# Antibody Fv variants against a GED domain-containing protein

The binder covers a largely helical surface of a GED domain-containing protein, where leucines lie among charged side chains, along with a loop near the N-terminus. All structures here are computed, and every binding outcome is a prediction drawn from a modeled interface rather than a measurement.

Target sequence: MAEEAPQATRRGQLEEARRALELALRELEEYRKDRETLRLRDACEKGWLAALLATDVLLAKHGFKKPESYAERRTLLRELEKKVPETAELGLRDRFGARGYYLHILGYHEGSLKDEEVAEELEKVKKYVEDVEKLLET

Starting Fv: VH: QVQLVQSGAEVKKPGASVKVSCKASGYTFRHYITHWVRQAPGQGLEWMGYIFAMIELIKYNEKFKGKATMTSDTSASTAYMELSSLRSDDTAVYYCARSDLNSYSLEYWGQGTTVTVSS VL: DIVMTQSPSTLSASVGDRVTITCKASQSVGDDLAWYQQKPGKAPKLLISDATTLQSGVPSRFSGSGSGTEFTLTISSLQPDDFATYFCQQYVYFPLTFGQGTKLEIK

Predicted structure:
């Protein structure tokens, strides 16, 4: 039996981000059953949290201090592009920014997204987290 | 003002259980991580696990799986830890403490709850 | 589990002394290292996070240094309020682990 490797906290693990996305998808499914408006807002909040957490893990891997704001995260992703050009090729900075506008502003705060639009945004978060996971493996 | 207030001291017999509470105030409970740390008499600190209520994530130190059960009541801004099948070596002070997301330095601590297990 | 080993276990010093406490990790923890102060009957208090970041309200005579596997907490001019037990803690891998503690006593 192979010896179990220690589970990393913030420098290489996405458990919290994946859990947030999982719950976001669960909230969307529950909304489709009972049409409770708060479920859809909660799904958006958790989807945004997943993107935010994944971004923070990637930044931490590359030695950046923990960001405290949306703007700081975008600034640090811009700096990361200088160290890891693949992040620019994948468009991570712009994709992160768009998730903030659609999920955080429109979805959570304004409540103006329909469930189809939330589903599309959560799929984009899923792909964002997957791309971050691949970058963490290199 | 961030504050964590724990339930009072407990004296228990071996085989019993105890549930310690940790009530948070001054912040939105579900947005932060609540940890449990124990300190046996005259000993150092042991991390027992954490709960992150917003995403329903609970992580245990493997050493305490089966001994400790962590829960929370987000509407009451309260974390709980239940210790089962108490033994004399479970005698310790149990602390709750808060950390931020993706950072596990423990910035705010409860006052501690002394659990004494004696026959 | 990552083992955090502090030295010395007990340190006797006088008011005004410069003191140094060392924490060694069994494998690299990067900069994810915290220092705590604990007085008898009280909860620990966070002094330093991320190896070097002084927490709000902590006197500037406290400083942290190091990265990777070796870390140092320094008190530049010891005050009466500083006699306590000090713990380091890593937070790069689960389970989170603390050093065994260093008791700082009046000489």
């Amino acid at each position: 039996m192979a010896e179990e490797a220690p589970q990393a906290t913030r420098r290489g693990q996405l458990e919290e981000a994946r859990r947030a996305l999982e719950l976001a998808l669960r909230e969307l499914e529950e909304y489709r059953k009972d049409r409770e408006t708060l479920r859809l807002r909660d799904a958006c909040e958790k989807g945004w949290l997943a993107a935010l957490l994944a971004t923070d893990v990637l930044l931490a891997k590359h030695g950046f201090k923990k960001p405290e704001s949306y703007a700081e995260r975008r600034t640090l992703l811009r700096e990361l592009e200088k160290k890891v050009p693949e992040t620019a090729e994948l468009g991570l900075r712009d994709r992160f920014g768009a998730r903030g506008y659609y999920l955080h502003i429109l979805g959570y705060h304004e409540g103006s997204l329909k469930d189809e639009e939330v589903a599309e945004e959560l799929e984009k978060v899923k792909k964002y987290v997957e791309d971050v996971e691949k970058l963490l493996e290199t | 003002q961030v504050q964590l207030v724990q339930s009072g001291a407990e004296v228990k017999k071996p085989g019993a259980s105890v549930k310690v509470s940790c009530k948070a105030s001054g912040y939105t409970f579900r947005h932060y991580i609540t940890h449990w740390v124990r300190q046996a008499p005259g000993q150092g600190l042991e991390w027992m696990g954490y709960i992150f209520a917003m995403i329903e994530l609970i992580k245990y130190n493997e050493k305490f799986k089966g001994k400790a059960t962590m829960t929370s009541d987000t509407s009451a801004s309260t974390a709980y830890m239940e210790l089962s099948s108490l033994r004399s070596d479970d005698t310790a002070v149990y602390y709750c403490a808060r950390s931020d997301l993706n950072s596990y330095s423990l910035e705010y601590w409860g006052q501690g709850t002394t659990v004494t297990v004696s026959s | 589990d990552i083992v955090m080993t502090q030295s010395p276990s007990t340190l006797s010093a006088s008011v005004g002394d410069r003191v140094t406490i060392t924490c060694k990790a069994s494998q690299s923890v990067g900069d994810d290292l915290a220092w705590y102060q604990q007085k008898p009957g009280k909860a620990p208090k966070l002094l330093i996070s991320d190896a070097t970041t002084l927490q709000s309200g902590v006197p500037s005579r406290f400083s942290g240094s190091g990265s990777g596997t070796e870390f140092t907490l320094t008190i530049s001019s010891l005050q009466p309020d500083d006699f306590a037990t000090y713990f380091c803690q890593q937070y790069v891998y689960f389970p989170l682990t603390f050093g065994q503690g260093t008791k700082l006593e009046i000489k």

Numbering runs sequentially along each chain, without an antibody scheme. Binder residues are marked heavy-chain or light-chain. Each step is made on the current lead, initially the starting Fv.

1. The model suggests that light-chain Y93V leaves affinity for the target lower than before. The CDR-L3 tyrosine rests against target P6 and A8. The valine variant cannot be placed reliably, so its contacts offer no explanation, and the starting Fv remains the current lead.

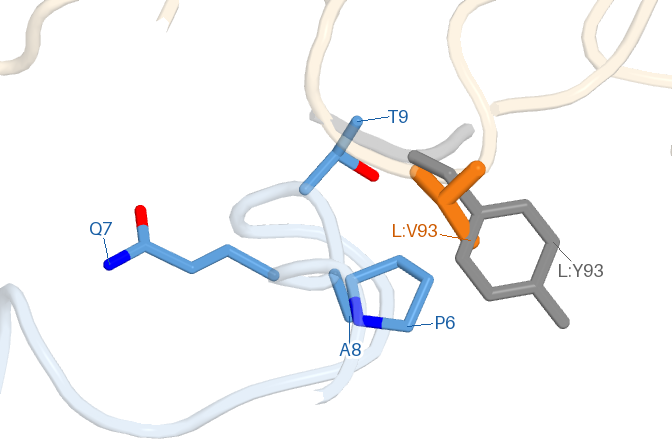
Light-chain Y93V beside target P6, Q7, A8 and T9, with the old side chain gray, the new one orange and target residues blue. The close-ups each come from a single predicted structure, whose polar contacts are dashed; some don't hold up in repeat predictions, and the text doesn't count them.

2. Given heavy-chain F52W, the Fv is expected to bind the target better. The CDR-H2 phenylalanine touches target L49, while tryptophan also reaches E16 and L53. The larger ring probably buries more of this leucine patch. The variant becomes the current lead.

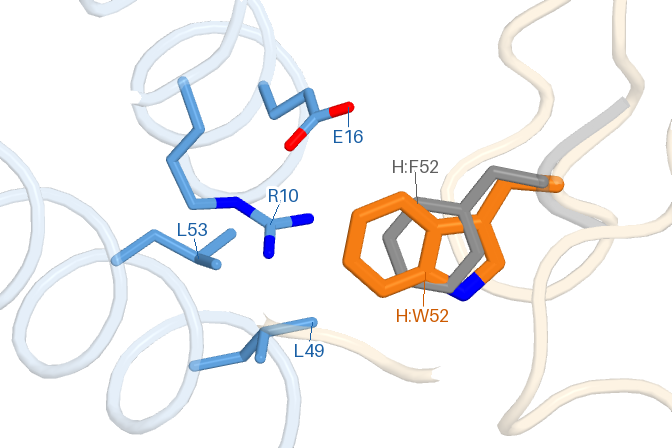
Heavy-chain F52W with target R10, E16, L49 and L53.

3. Relative to the current lead, heavy-chain L57S with light-chain V92E makes a better predicted binder. In CDR-H2, serine replaces leucine's packing against target E16 with a hydrogen bond. In CDR-L3, glutamate keeps the backbone hydrogen bonds to target T9 and adds a salt bridge to R10. Elsewhere, heavy-chain N102 gains a hydrogen bond to target D56, and heavy-chain Y104 loses one to target E16. Both substitutions give a target charge a polar partner, but this step cannot divide the credit. Both are carried forward.

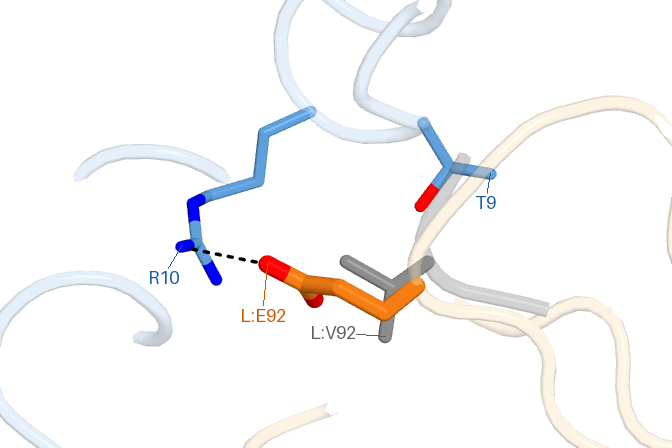
Light-chain V92E with target T9 and R10.

4. With the current lead as the baseline, heavy-chain Y104P with E107R keeps predicted affinity about level. The CDR-H3 tyrosine lies against target T9, whereas proline meets A8, T9 and R10 in a shifted pose. Heavy-chain position 107 has no stable contact in either form. New packing on the target's N-terminal segment may offset lost hydrogen bonds to its Q7, E45 and D56. Neither substitution is kept.

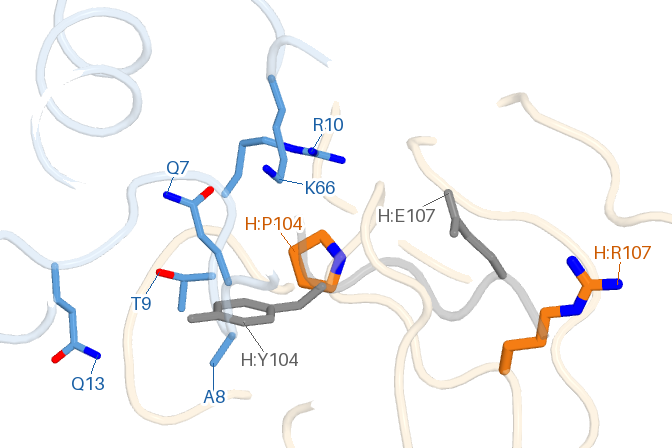
Heavy-chain Y104P and E107R with target Q7, A8, T9, R10, Q13 and K66.

5. The model suggests that heavy-chain L101Y leaves affinity higher than before. The CDR-H3 leucine contacts target L53; tyrosine spans L49 and L53 and hydrogen-bonds to R73. Wider coverage of the leucine patch is a plausible reason, though light-chain D32 also gains a salt bridge to target R10. This becomes the current lead.

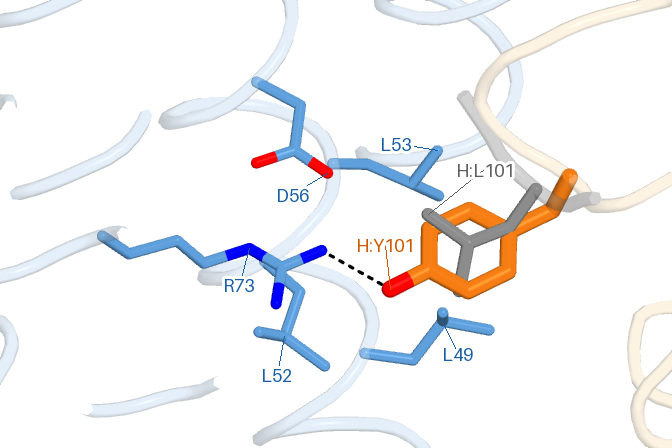
Heavy-chain L101Y with target L49, L52, L53, D56 and R73.

6. With heavy-chain I55L, the Fv is expected to bind much as before. Both CDR-H2 residues sit against target E16 and A20 and make a backbone hydrogen bond to R19. Leucine trades packing on target R19 for L23 and L49, apparently an even exchange between similar hydrophobic side chains. Isoleucine stays.

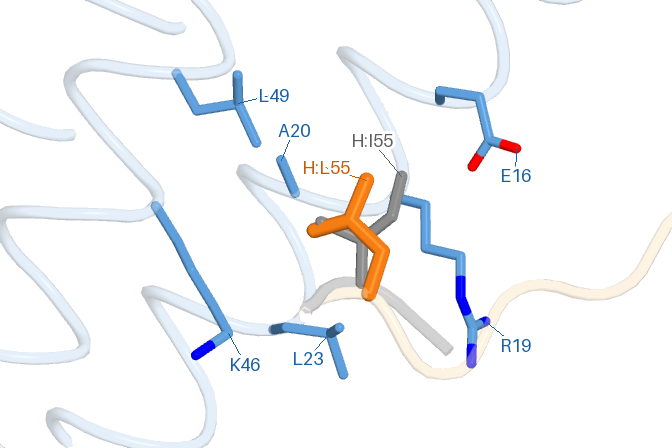
Heavy-chain I55L with target E16, R19, A20, L23 and L49.

7. Relative to the current lead, light-chain F94I makes a far poorer predicted binder. Both CDR-L3 residues pair with the backbone of target Q7 and touch T9, so the local contacts do not explain the drop. Farther away, heavy-chain N102 loses its hold on target D56. Phenylalanine stays.

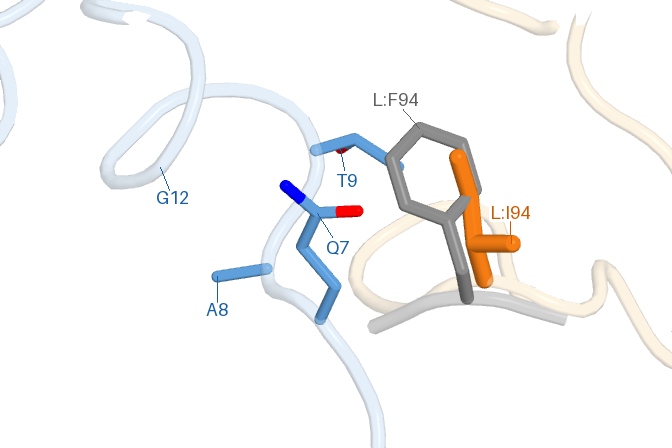
Light-chain F94I with target Q7, A8, T9 and G12.

8. Against the current lead, heavy-chain Y101F keeps predicted affinity near baseline. Phenylalanine gives up the hydrogen bond to target R73, retains L49 and L53, and adds L52. This suggests that the ring matters more than the hydroxyl. The current lead keeps tyrosine.

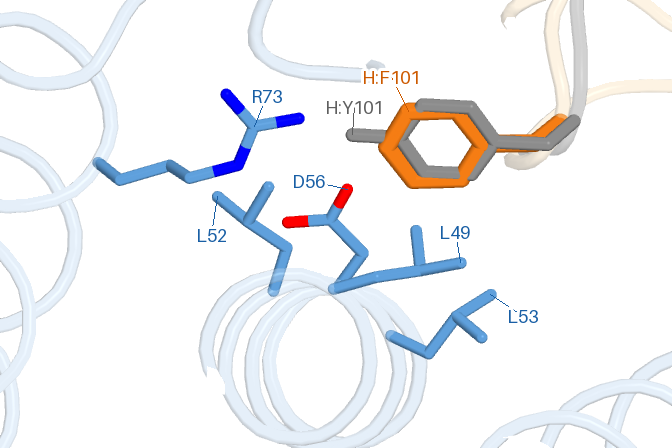
Heavy-chain Y101F with target L49, L52, L53, D56 and R73.

9. The model suggests that light-chain Y93S leaves affinity about where it was. Serine only grazes target P6 through T9, so tyrosine's packing against P6 and A8 appears to contribute little. The substitution is not kept.

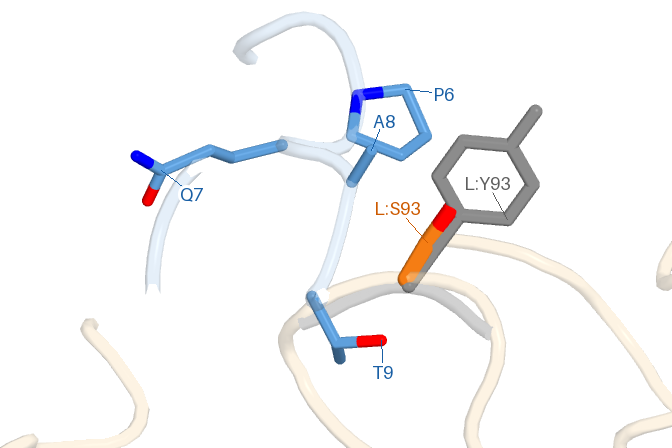
Light-chain Y93S with target P6, Q7, A8 and T9.

10. Given light-chain Y93H, the Fv is expected to bind about as well as before. Histidine lightly brushes target Q7, A8 and T9 in place of tyrosine's firmer contacts. That packing again looks dispensable, which leaves the valine result in step 1 unexplained. Tyrosine stays.

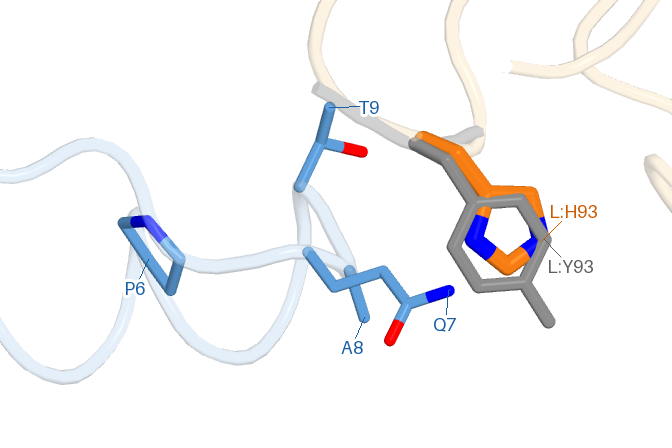
Light-chain Y93H with target P6, Q7, A8 and T9.

11. Relative to the current lead, heavy-chain H31S with M54N makes a much poorer predicted binder. In CDR-H1, serine loses histidine's hydrogen bond to target E45. In CDR-H2, methionine lies across target E45, K46 and L49, whereas asparagine only hydrogen-bonds to K46. Heavy-chain R30 also loses its links to target E45 and Y108. This whole edge seems to loosen, though neither substitution can be blamed alone. Both are dropped.

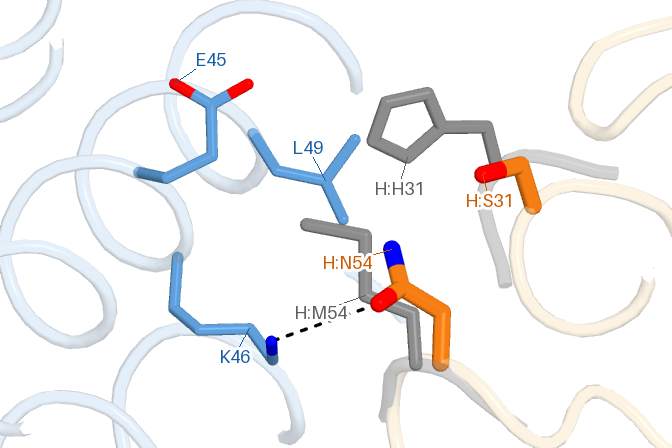
Heavy-chain M54N and H31S with target E45, K46 and L49.

12. With the current lead as the baseline, heavy-chain Y104Q sharply lowers predicted affinity. Tyrosine sits against target T9 and Q13, while glutamine scarcely reaches T9. The hydrogen bond from heavy-chain N102 to target D56 also disappears. Packing here, which proline supplies differently in step 4, may steady the surrounding interface. Tyrosine stays.

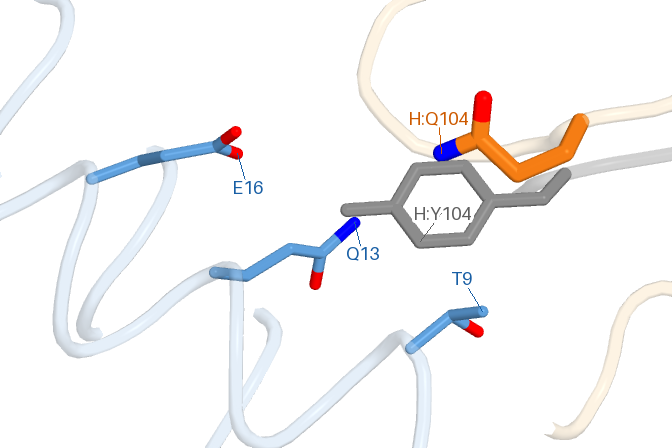
Heavy-chain Y104Q with target T9, Q13 and E16.

13. The model suggests that heavy-chain I55E with Y101M leaves affinity far lower than before. Glutamate keeps isoleucine's packing partners and hydrogen-bonds to the backbone of target A20, but brings a negative charge close to E16. Methionine still covers target L49 and L53, exchanging the R73 bond for a backbone hydrogen bond to Q13. Charge repulsion and loss of the ring are both plausible causes, and this step cannot separate them. Neither substitution is kept.

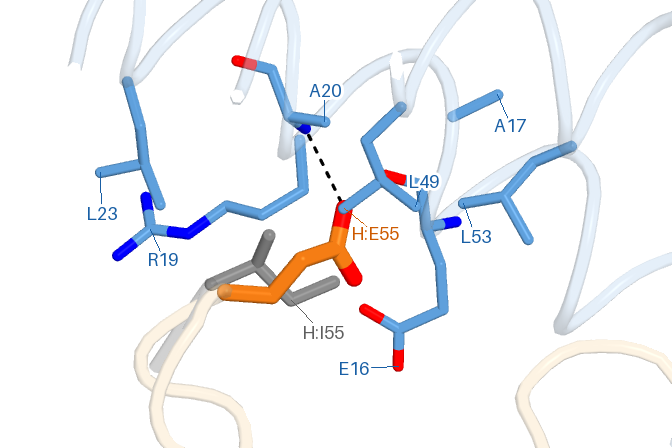
Heavy-chain I55E with target E16, R19, A20 and L49.

14. With heavy-chain M54N and Y104R, the Fv is expected to bind far worse. Asparagine again replaces methionine's broad packing with a hydrogen bond to target K46. Arginine gives up tyrosine's contacts with target T9 and Q13 for a salt bridge to E16, and heavy-chain R30 ends up near the like charge of target K46. The new polar contacts apparently fail to repay the combined losses. The current lead is unchanged.

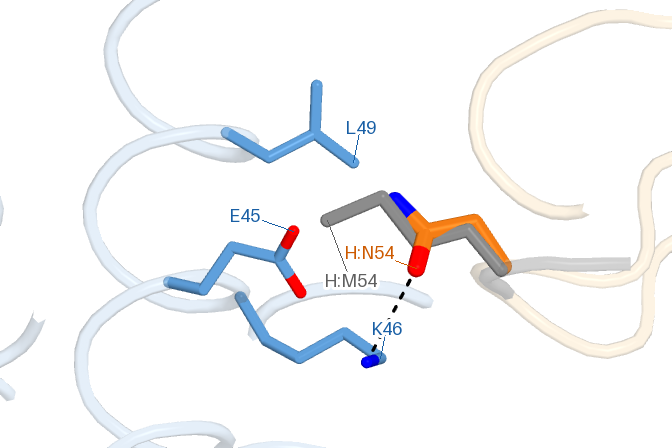
Heavy-chain M54N with target E45, K46 and L49.

15. Relative to the current lead, heavy-chain S57L makes a far poorer predicted binder. Leucine still touches target E16 but cannot hydrogen-bond to it through its side chain, and contacts with target D56 and K65 are lost elsewhere. Reversing this half of step 3 alone indicates that serine matters in its own right, probably through its hydroxyl. Serine stays.

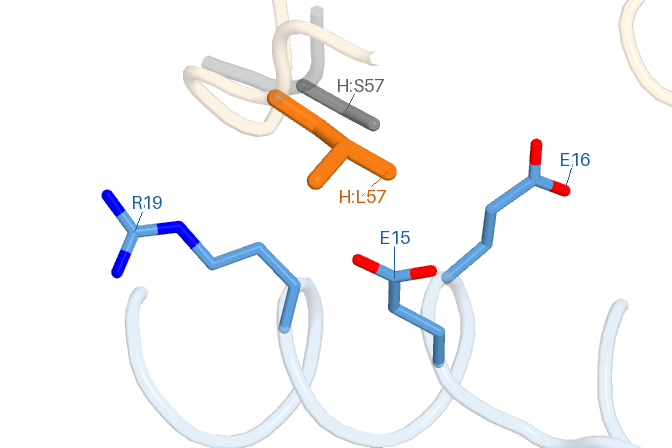
Heavy-chain S57L with target E15, E16 and R19.

16. Against the current lead, heavy-chain S57R lowers predicted affinity. Arginine replaces serine's hydrogen bond with salt bridges to target E15 and E16, so its own contacts do not account for the decline. A long, charged side chain may cost more to immobilize and desolvate than those bridges return. Serine is retained.

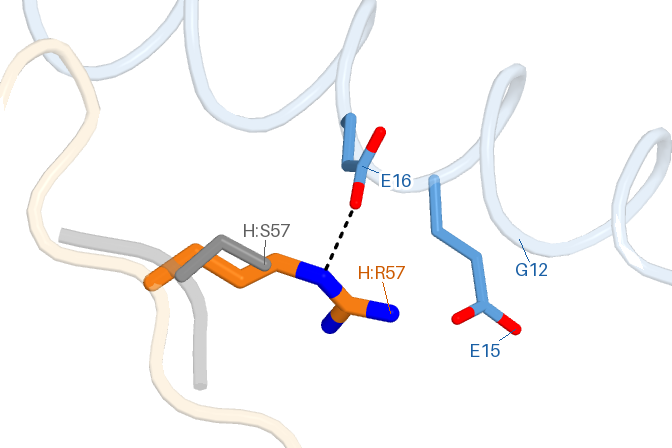
Heavy-chain S57R with target G12, E15 and E16.

17. The model suggests that light-chain F94S leaves affinity much lower than before. The backbone bond to target Q7 survives, but packing against T9 is gone, and heavy-chain N102 again parts from target D56. Together with step 7, this suggests that the ring's size or shape helps seat the Fv. Phenylalanine stays.

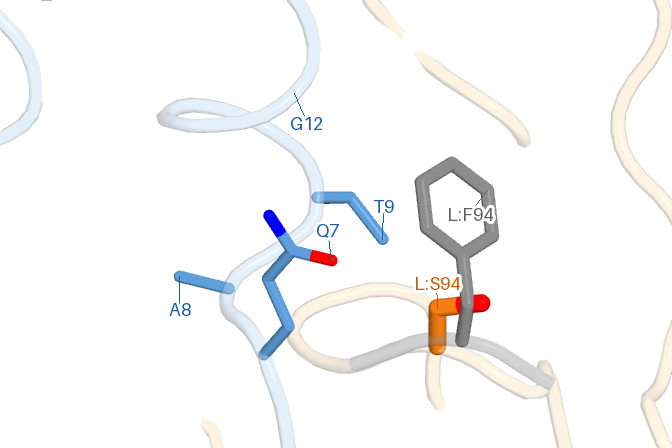
Light-chain F94S with target Q7, A8, T9 and G12.

The best design overall comes from step 5 and carries heavy-chain F52W, L57S and L101Y with light-chain V92E. It is predicted to bind far better than the starting Fv, and its interface is modeled with confidence.

Final Fv: VH: QVQLVQSGAEVKKPGASVKVSCKASGYTFRHYITHWVRQAPGQGLEWMGYIWAMIESIKYNEKFKGKATMTSDTSASTAYMELSSLRSDDTAVYYCARSDYNSYSLEYWGQGTTVTVSS VL: DIVMTQSPSTLSASVGDRVTITCKASQSVGDDLAWYQQKPGKAPKLLISDATTLQSGVPSRFSGSGSGTEFTLTISSLQPDDFATYFCQQYEYFPLTFGQGTKLEIK

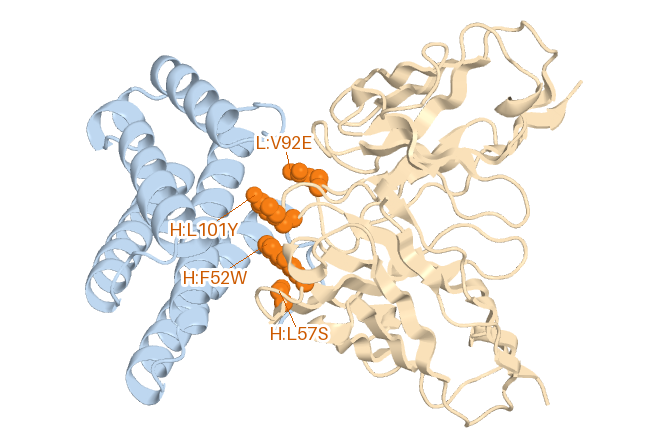
The whole final complex, with the target pale blue, the binder pale orange and side chains that differ from the start as orange spheres.

The predictions favor aromatic rings over target L49 and L53: tryptophan at heavy-chain 52, and tyrosine or phenylalanine at heavy-chain 101. Around target E16, they favor a small hydrogen-bonding serine at heavy-chain 57 and isoleucine or leucine at heavy-chain 55. Along the target's N-terminal loop, they favor CDR-L3 backbone hydrogen bonds supported by packing from light-chain F94 and heavy-chain Y104. Light-chain E92 opposite target R10, and heavy-chain H31 and M54 near target E45, also appear useful, though that evidence comes only from paired substitutions.

The predictions disfavor leucine or arginine at heavy-chain 57, glutamine at heavy-chain 104, and isoleucine or serine at light-chain 94. Light-chain 93 tolerates serine or histidine but fares worse with valine. Less certainly, they argue against placing an acidic side chain beside target E16 or trading broad packing for an isolated polar contact.